Q: The target is a bacterial DNA-deoxyinosine glycosylase: MQIHSFGPIVDENSKVLILGSIPGVKSLEKNQYYGHPRNQFWKIIYTMFDEKVEEDYEKKVRFLLTHKIALWDVVKSCYREGSLDSNIKKPEINDFGMLFSKYPNIKFIFFNGSKAEEIFKRKVDKELVRGKQLFRLPSTSPARAISFNEKLKYWMKIKEYLKE

The starting nanobody, numbered sequentially like the target, is: QVQLQESGGGLVQAGGSLRLSCAASGSIFGLNSLGWYRQAPGKQRELVAAINSGGSTDYANSVKGRFTISRDNAANTVYLQMNSLKPEDTAVYYCNVLAGSEGGGYSLYWGQGTQVTVSS

Computed backbone of the complex, before any changes:
């Protein structure tokens, strides 16, 4: 089945960019980033700032942007069966040249999982990320079987770079 | 591209009232969530109030019962009625639009701000 990723959540103040590979089935059904009830992304984000997760999606989006965090995915479109990253076929990549030109304050890129990092580093021109720092984080997907607290330990690194 | 214009700020005595207005212009993909934030000197910008397209509201605890956010959807305008003003409300007030884009993206657009000064 051919699928298309969402547009970016981003504004002129964004400093950190979080990249997944492509939305899962539940996220596509809800038209919301990280929409699967067992995906820990939103809980991790709110916990990083000592806040309780909100249910309203627009509040979640506001929460990210006011903390200078942008969201996108690496893959613009592909063919996939189910929600697993290993099933991604024929990926078309989002235009990071345009993103970084329009939003030059993005300095730090955090990959949500290893597949996002792998595709990005293979497909995106290294010149587009000159002067930026890139990091890999443990995936928030329910398929990733490490504890919430262990994931949070790694994800807290984002907060350090928001202060720079 | 969304452009925002605030008005209605100024100097007011403690206990007084002000009404802020913010008109949004430019291309907007549907009606979006609108909000007011403020920033006092030496402090971080904080949410004051937000109102979504369906009229649901959210307020900072410090302003509940004193401030009221409202919107005129036909005029694409958001208002903030500020009553029982305190010196602690002194700040630059910014309106914003959480604007949706095609394909489920979002951007947050900010106005230039309007000064509210509450004297004791």
């Amino acid at each position: 089945m051919q699928i298309h990723s969402f547009g970016p959540i981003v504004d002129e103040n964004s400093k950190v960019l979080i990249l997944g590979s492509i939305p899962g089935v539940k996220s596509l059904e809800k038209n919301q980033y990280y929409g699967h009830p067992r995906n820990q992304f939103w809980k991790i984000i709110y916990t990083m700032f000592d806040e309780k997760v909100e249910e309203d999606y627009e509040k979640k989006v506001r929460f990210l942007l006011t903390h200078k965090i942008a969201l996108w995915d690496v893959v613009k479109s592909c063919y996939r069966e189910g929600s697993l990253d290993s099933n991604i076929k024929k990926p078309e990549i989002n235009d990071f040249g345009m993103l970084f030109s329009k939003y030059p304050n993005i300095k730090f890129i955090f990959f949500n999982g290893s597949k996002a990092e792998e595709i990005f580093k293979r497909k995106v021109d290294k010149e587009l990320v000159r002067g930026k720092q890139l990091f890999r984080l443990p995936s928030t997907s329910p398929a990733r079987a490490i504890s919430f607290n262990e994931k949070l330990k790694y994800w807290m690194k984002i907060k350090e770079y928001l202060k720079e | 591209q969304v452009q925002l214009q605030e008005s209605g700020g100024g100097l007011v005595q403690a206990g007084g009232s002000l009404r802020l207005s913010c008109a949004a212009s430019g291309s907007i993909f549907g009606l979006n969530s609108l909000g007011w934030y403020r920033q006092a000197p030496g402090k971080q910008r904080e949410l004051v109030a937000a109102i979504n397209s369906g009229g649901s509201t959210d307020y900072a605890n410090s302003v509940k019962g004193r401030f009221t956010i409202s919107r005129d959807n036909a005029a694409n305008t958001v208002y903030l009625q500020m009553n029982s003003l305190k010196p602690e409300d002194t700040a630059v007030y910014y309106c914003n639009v959480l604007a949706g884009s095609e394909g489920g993206g979002y951007s947050l657009y900010w106005g230039q701000g309007t000064q509210v000064t509450v004297s004791s």

A: All structures and binding changes here are predictions, not measurements.

Q: The first mutant makes binder edits p.Asp58Ala, p.Gly103Ser, p.Gly105Asn and p.Tyr106Arg. What do the original residues touch?

A: On the target, Asp58 pairs with Lys59, Gly103 hydrogen-bonds to Gly7, and Gly105 grazes Gly7 and Pro8. Tyr106, in CDR3, makes backbone bonds to target Pro8 and Val10 and lies against Ile9, Tyr57 and Val61. Computed binding goes down sharply, with no reliable pose. Losing both a salt bridge and an aromatic ring may contribute. The starting design remains the template, the best so far.

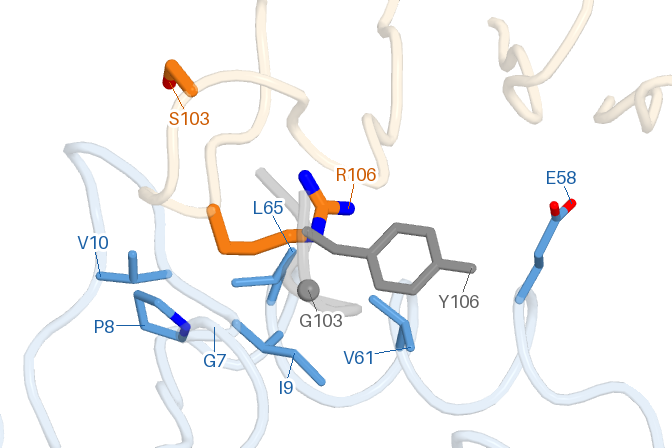
Edits p.Tyr106Arg and p.Gly103Ser overlaid on the template's pose, with old side chains gray, new ones orange and target residues, including Gly7, Ile9 and Val61, blue. Dashes in these pictures mark polar contacts in a single prediction; the text goes by what most predictions agree on, which may be fewer bonds.

Q: What about p.Gly35Asn, p.Asn52Lys, p.Asn96Asp and p.Tyr106Leu?

A: Gly35 skims target Arg62, Asn96 hydrogen-bonds to it, and Asn52 grazes target Asp56 and Glu58. The calculation strongly disfavors the mutant. Lys52 and Asp96 gain salt bridges, but Leu106 loses target Ile9 and Tyr57, suggesting that charge pairs cannot replace the ring's coverage.

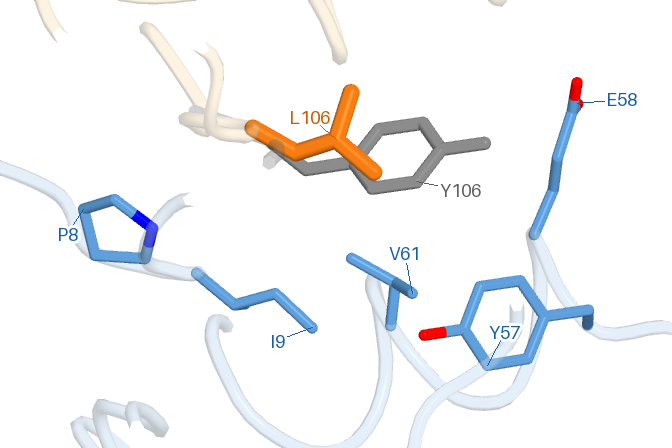
Edit p.Tyr106Leu with target Ile9, Tyr57 and Val61.

Q: And p.Ser33Asn, p.Leu34Asp, p.Asn96Asp and p.Leu98Gln?

A: Ser33, like Asn96, hydrogen-bonds to target Arg62, which Leu34 brushes. Leu98 rests against target Glu58, Val61 and Arg62. The set is predicted to be very damaging. The binder relocates toward target Lys121 and Lys126, probably because its hold around Arg62 is dismantled.

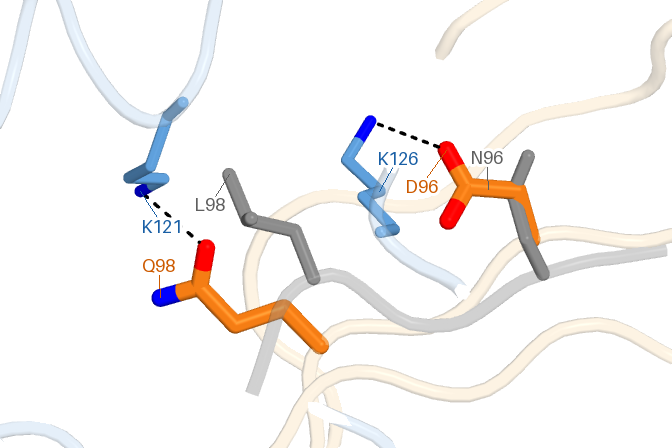
Edits p.Leu98Gln and p.Asn96Asp with target Lys121 and Lys126, the template overlaid on the mutant's pose.

Q: How do p.Ser33Trp and p.Leu98Tyr fare?

A: Both original residues contact target Arg62. Computed binding drops steeply. In a different pose, Tyr98 reaches target Asn31 and Tyr57 while Trp33 makes little contact. The rings may be too bulky for the original fit.

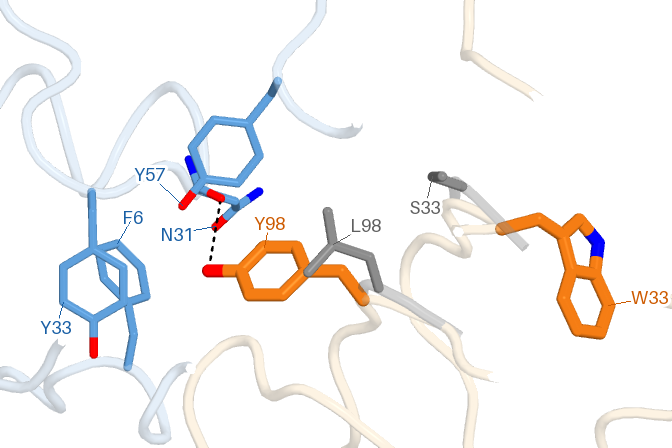
Edits p.Leu98Tyr and p.Ser33Trp with target Asn31 and Tyr57, the template overlaid on the mutant's pose.

Q: Next come p.Leu34Ser, p.Asn52Asp, p.Leu98Glu and p.Leu108Met.

A: Leu34 and Asn52 touch lightly, Leu98 sits against the target's helix, and Leu108 meets target Asp11 and Leu65. The mutant is disfavored by the calculation. The binder moves, pairing Glu98 with target Lys121 and setting Met108 against Lys126 and Val129. A carboxylate plausibly suits the original spot beside target Glu58 and Val61 poorly.

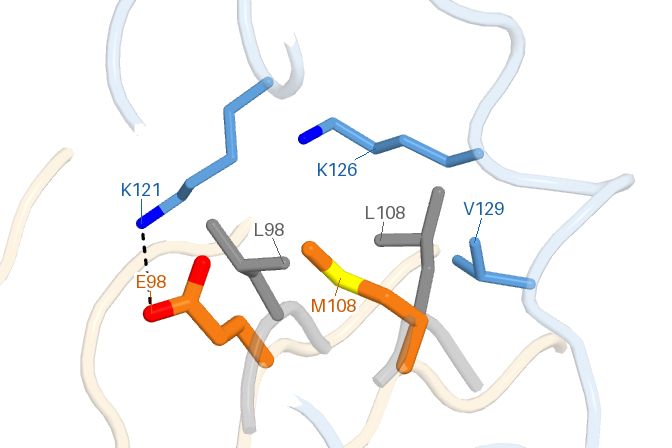
Edits p.Leu108Met and p.Leu98Glu with target Lys121, Lys126 and Val129, the template overlaid on the mutant's pose.

Q: What follows from p.Leu34Met and p.Gly105Asn?

A: Both original residues only skim the target, at Arg62 and Gly7–Pro8 respectively. Computed binding goes far down, and no dependable pose emerges. Contacts don't explain this; the leucine may support the fold, or the glycine a tight turn.

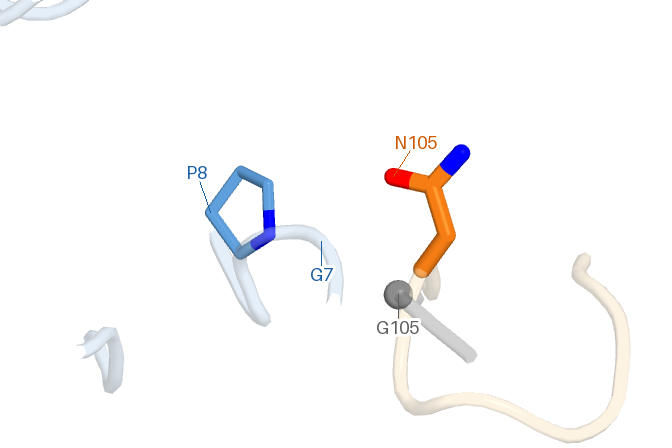
Edit p.Gly105Asn with target Gly7 and Pro8.

Q: And p.Gly35Gln with p.Tyr106Trp?

A: Gly35 lies near target Arg62, and Tyr106 covers the patch around Ile9. The pair is predicted to be damaging. Gln35 hydrogen-bonds to Arg62 and Trp106 adds target Glu58, but binder Asp58 loses its salt bridge, and binder Tyr37 parts from target Thr66. The extra bulk may displace these neighbors.

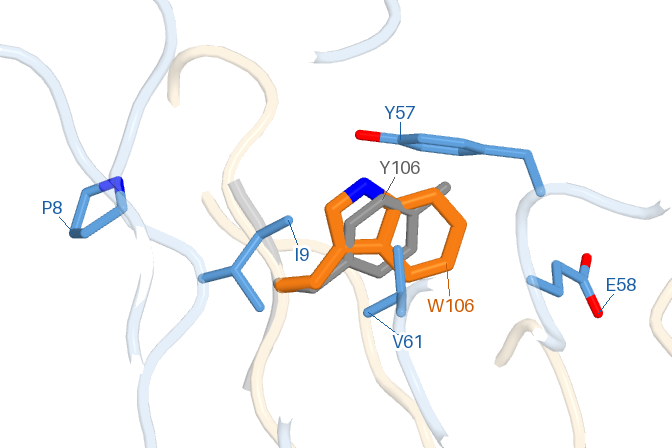
Edit p.Tyr106Trp with target Ile9, Tyr57, Glu58 and Val61.

Q: What about p.Asn52Thr and p.Gly103Asp?

A: Asn52, in CDR2, grazes target Asp56 and Glu58, while Gly103 bonds to the backbone of target Gly7. Computed binding goes up, and this mutant becomes the template. Asp103 keeps that bond, Thr52 nestles against target Glu58 and Lys59, and binder Ala50 and Ser56 engage target Arg62 and Lys59 respectively. CDR2 seems to sit closer, though neither edit is isolated.

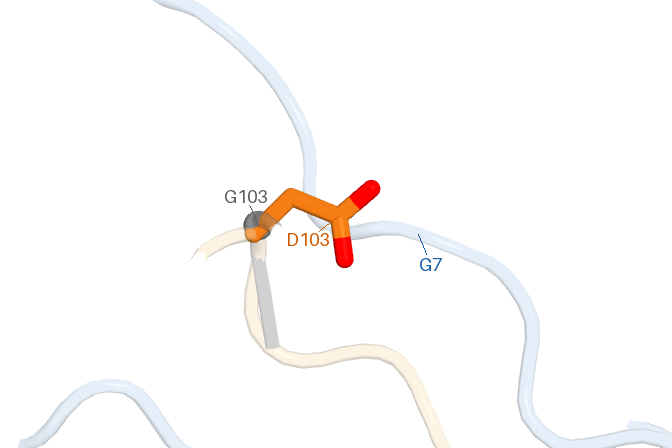
Edit p.Gly103Asp with target Gly7.

Q: Then p.Asn32Thr, p.Ser101Thr, p.Ser107Leu and p.Leu108Met?

A: Asn32 brushes target Glu58, Ser101 has no lasting contact, Ser107 skims target Val10 and Tyr103, and Leu108 meets target Asp11 and Leu65. The combination is predicted to be advantageous, and all four edits join the template. Met108 additionally reaches target Arg62, and binder Trp110 settles against target Glu12. Flexible methionine may fill this edge better, but credit belongs to the group.

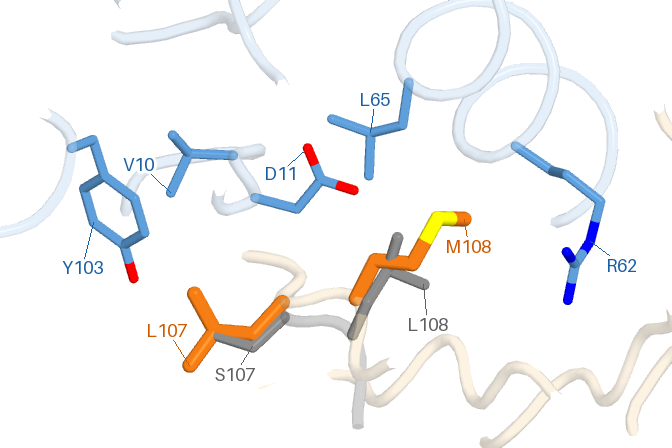
Edits p.Leu108Met and p.Ser107Leu with target Val10, Asp11, Arg62 and Leu65.

Q: How about p.Gly104Met and p.Tyr106Phe?

A: Gly104 lightly touches target Phe6, Gly7, Asn31 and Tyr33, and Tyr106 still covers its patch. The calculation disfavors this heavily. Phe106 loses target Tyr57, while binder Glu102 now bonds to target Gly7. The missing hydroxyl or a rearranged loop could be responsible.

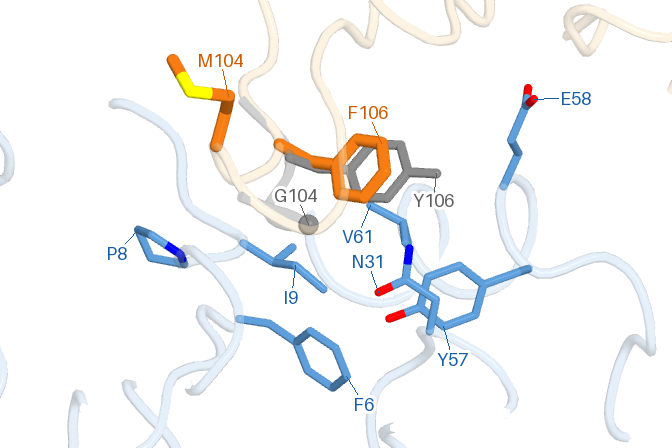
Edits p.Tyr106Phe and p.Gly104Met with target Phe6, Ile9, Asn31 and Tyr57.

Q: And p.Leu98Trp with p.Gly105Leu?

A: Leu98 rests against target Val61 and Arg62, and Gly105 skims target Gly7 and Pro8. Computed binding falls a long way, leaving no trustworthy pose. Both edits add bulk where room is probably scarce.

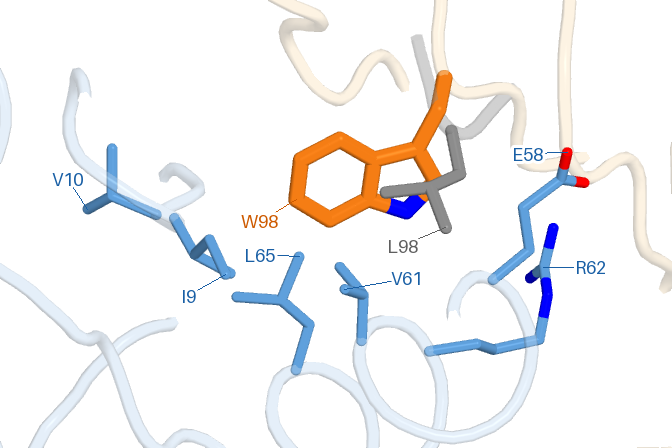
Edit p.Leu98Trp overlaid on the template's pose, with target Val61, Arg62 and Leu65.

Q: What of p.Gly35Val, p.Thr52Val, p.Asn96Leu and p.Tyr106Thr?

A: Gly35 and Asn96 face target Arg62, Thr52 meets target Glu58 and Lys59, and Tyr106 lies over target Ile9. The edits are predicted to be severely damaging, with no settled pose. Leucine cannot supply asparagine's side-chain hydrogen bond, and threonine is probably too short to replace the ring.

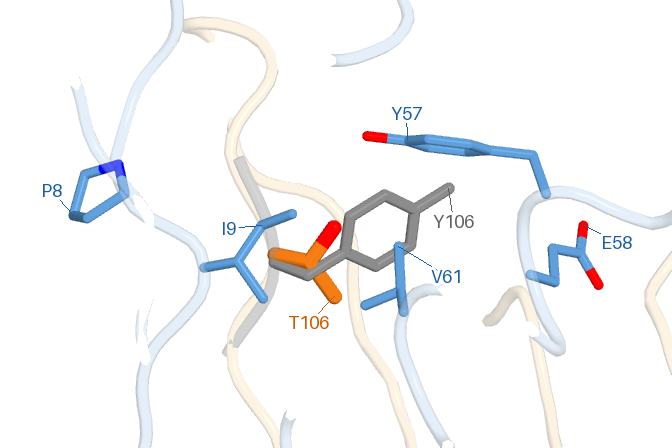
Edit p.Tyr106Thr with target Ile9, Tyr57 and Val61.

Q: Now p.Leu34Asp, p.Gly105Phe, p.Tyr106Phe and p.Met108Lys?

A: Leu34 and Gly105 touch lightly, Tyr106 spans its patch, and Met108 contacts target Asp11, Arg62 and Leu65. Computed binding plunges, and the pose is unresolved. Possible causes include a buried charge at binder position 34 and a lysine facing target Arg62.

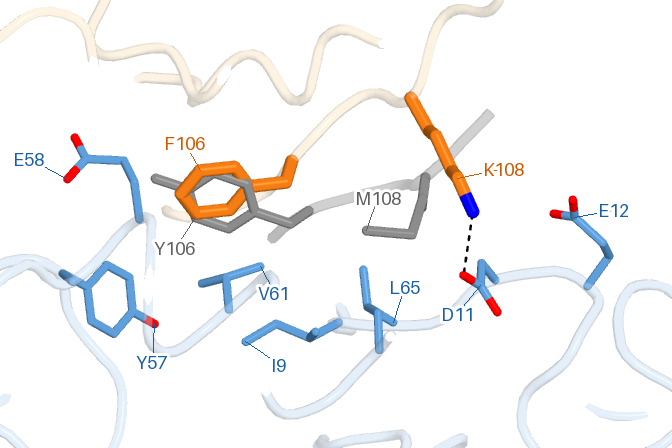
Edits p.Tyr106Phe and p.Met108Lys with target Ile9, Asp11, Tyr57 and Leu65.

Q: What happens with p.Ser56Asn, p.Asp58Asn, p.Leu98Phe and p.Tyr106Arg?

A: Ser56 and Asp58 hold target Lys59, although Asp58 also sits near the like-charged target Glu54. Leu98 and Tyr106 flank target Val61. The mutant is strongly disfavored by the calculation and has no credible pose. Neutralizing Asp58 removes the means for a salt bridge, probably compounding the disruption around Val61.

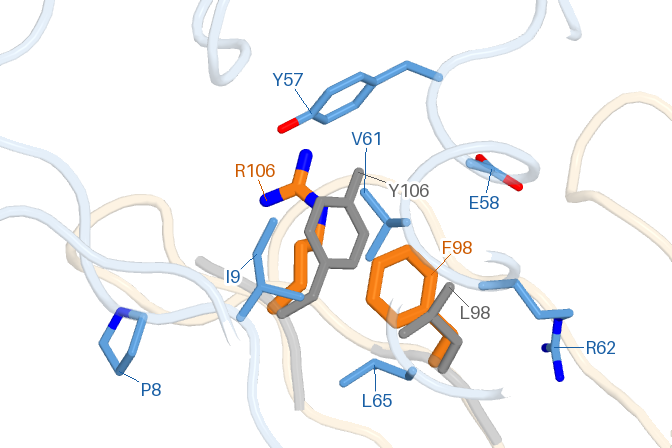
Edits p.Tyr106Arg and p.Leu98Phe with target Ile9, Tyr57, Val61 and Arg62.

Q: And p.Ala50Leu, p.Thr57Arg, p.Asp103Asn and p.Gly104Ser?

A: Ala50 touches target Arg62, Thr57 grazes target Lys59, Asp103 bonds to target Gly7, and Gly104 skims the loop around it. Computed binding goes down greatly. Leu50 adds target Lys59 and Asn103 keeps its bond, but binder Leu47 loses target Arg62 and Thr52 loses target Glu58. Leucine may crowd the interface, and binder Glu102 again reaches Gly7, suggesting that replacing Gly104 reshapes CDR3.

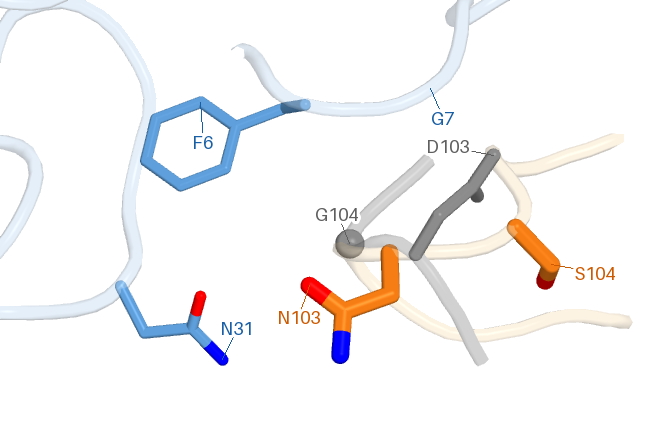
Edits p.Asp103Asn and p.Gly104Ser with target Phe6, Gly7 and Asn31.

Q: What about p.Leu31Ile, p.Ser53Asn, p.Ser56Leu and p.Asp103Glu?

A: Leu31 brushes target Glu58, Ser53 and Ser56 hydrogen-bond to target Glu58 and Lys59 respectively, and Asp103 bonds to target Gly7. The calculation disfavors the change. Glu103 keeps its bond, but binder positions 52, 53 and 56 all let go. Binder Thr32 picks up Glu58, apparently too little to offset losing CDR2's short polar grip.

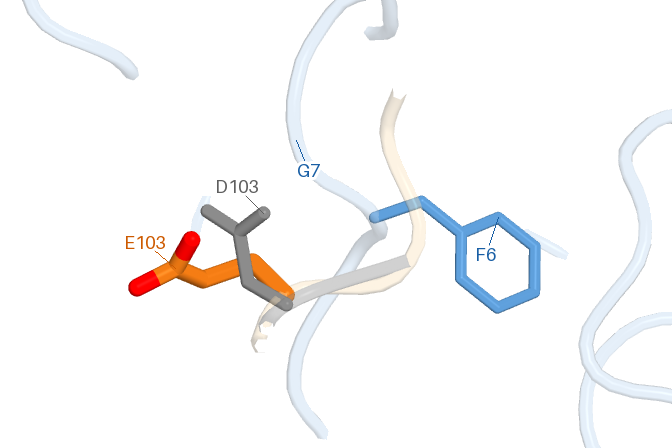
Edit p.Asp103Glu with target Phe6 and Gly7.

Q: And p.Leu34Ile with p.Tyr106Lys?

A: Leu34 skims target Arg62, while Tyr106 binds through both backbone and ring. The pair is predicted to be highly damaging. The pose shifts, Lys106 has no steady partner, and binder Leu47 and Leu98 leave Arg62. Lysine probably makes a poor substitute on this largely nonpolar patch.

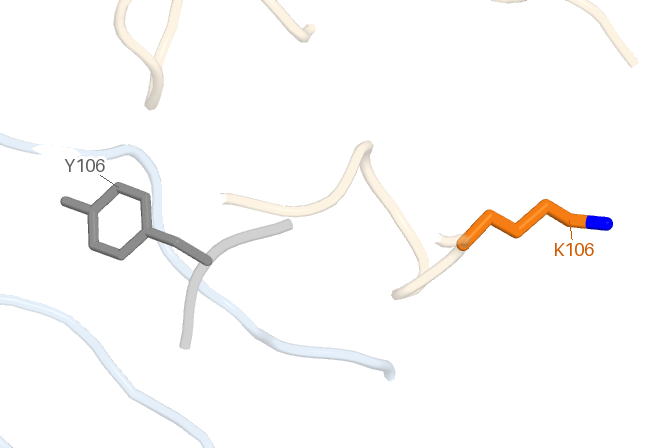
Edit p.Tyr106Lys, the template overlaid on the mutant's pose, with no target residue close enough to draw.

Q: Which design comes out best?

A: The template carrying p.Asn32Thr, p.Asn52Thr, p.Ser101Thr, p.Gly103Asp, p.Ser107Leu and p.Leu108Met. Its computed binding is far above the start's, and its interface is confidently predicted: QVQLQESGGGLVQAGGSLRLSCAASGSIFGLTSLGWYRQAPGKQRELVAAITSGGSTDYANSVKGRFTISRDNAANTVYLQMNSLKPEDTAVYYCNVLAGTEDGGYLMYWGQGTQVTVSS

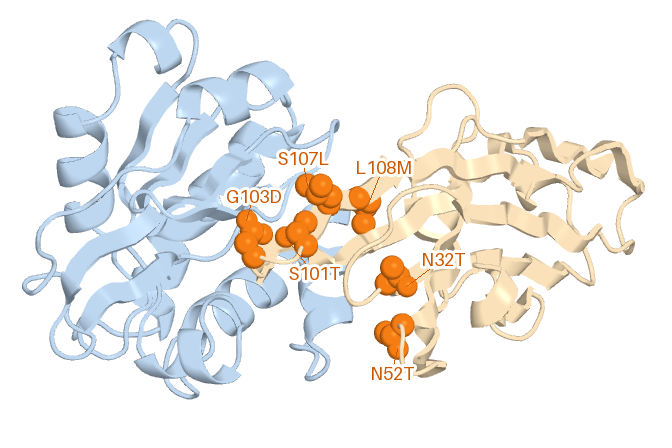
The final complex, target pale blue and binder pale orange, with side chains that differ from the start as orange spheres.

Q: What does this target want from a binder?

A: Along the target's helix, the predictions favor short polar side chains: binder Thr52, Ser53 and Ser56 at Glu58 and Lys59, with binder Asp58 pairing with Lys59. Target Arg62 takes hydrogen bonds from binder Ser33, Tyr37 and Asn96, and nonpolar contact from Leu47, Ala50, Leu98 and Met108.

Along the target's N-terminal loop, they favor backbone bonds from binder Asp103 and Tyr106, with that tyrosine covering target Ile9, Tyr57 and Val61, and binder Trp110 at target Asp11 and Glu12.

The predictions argue against replacing binder Tyr106, putting polar or aromatic residues in place of Leu98, altering Leu34, or adding side chains at Gly35, Gly104 and Gly105. Every mutant doing so is disfavored, though always with several edits at once, so each individual preference is an inference.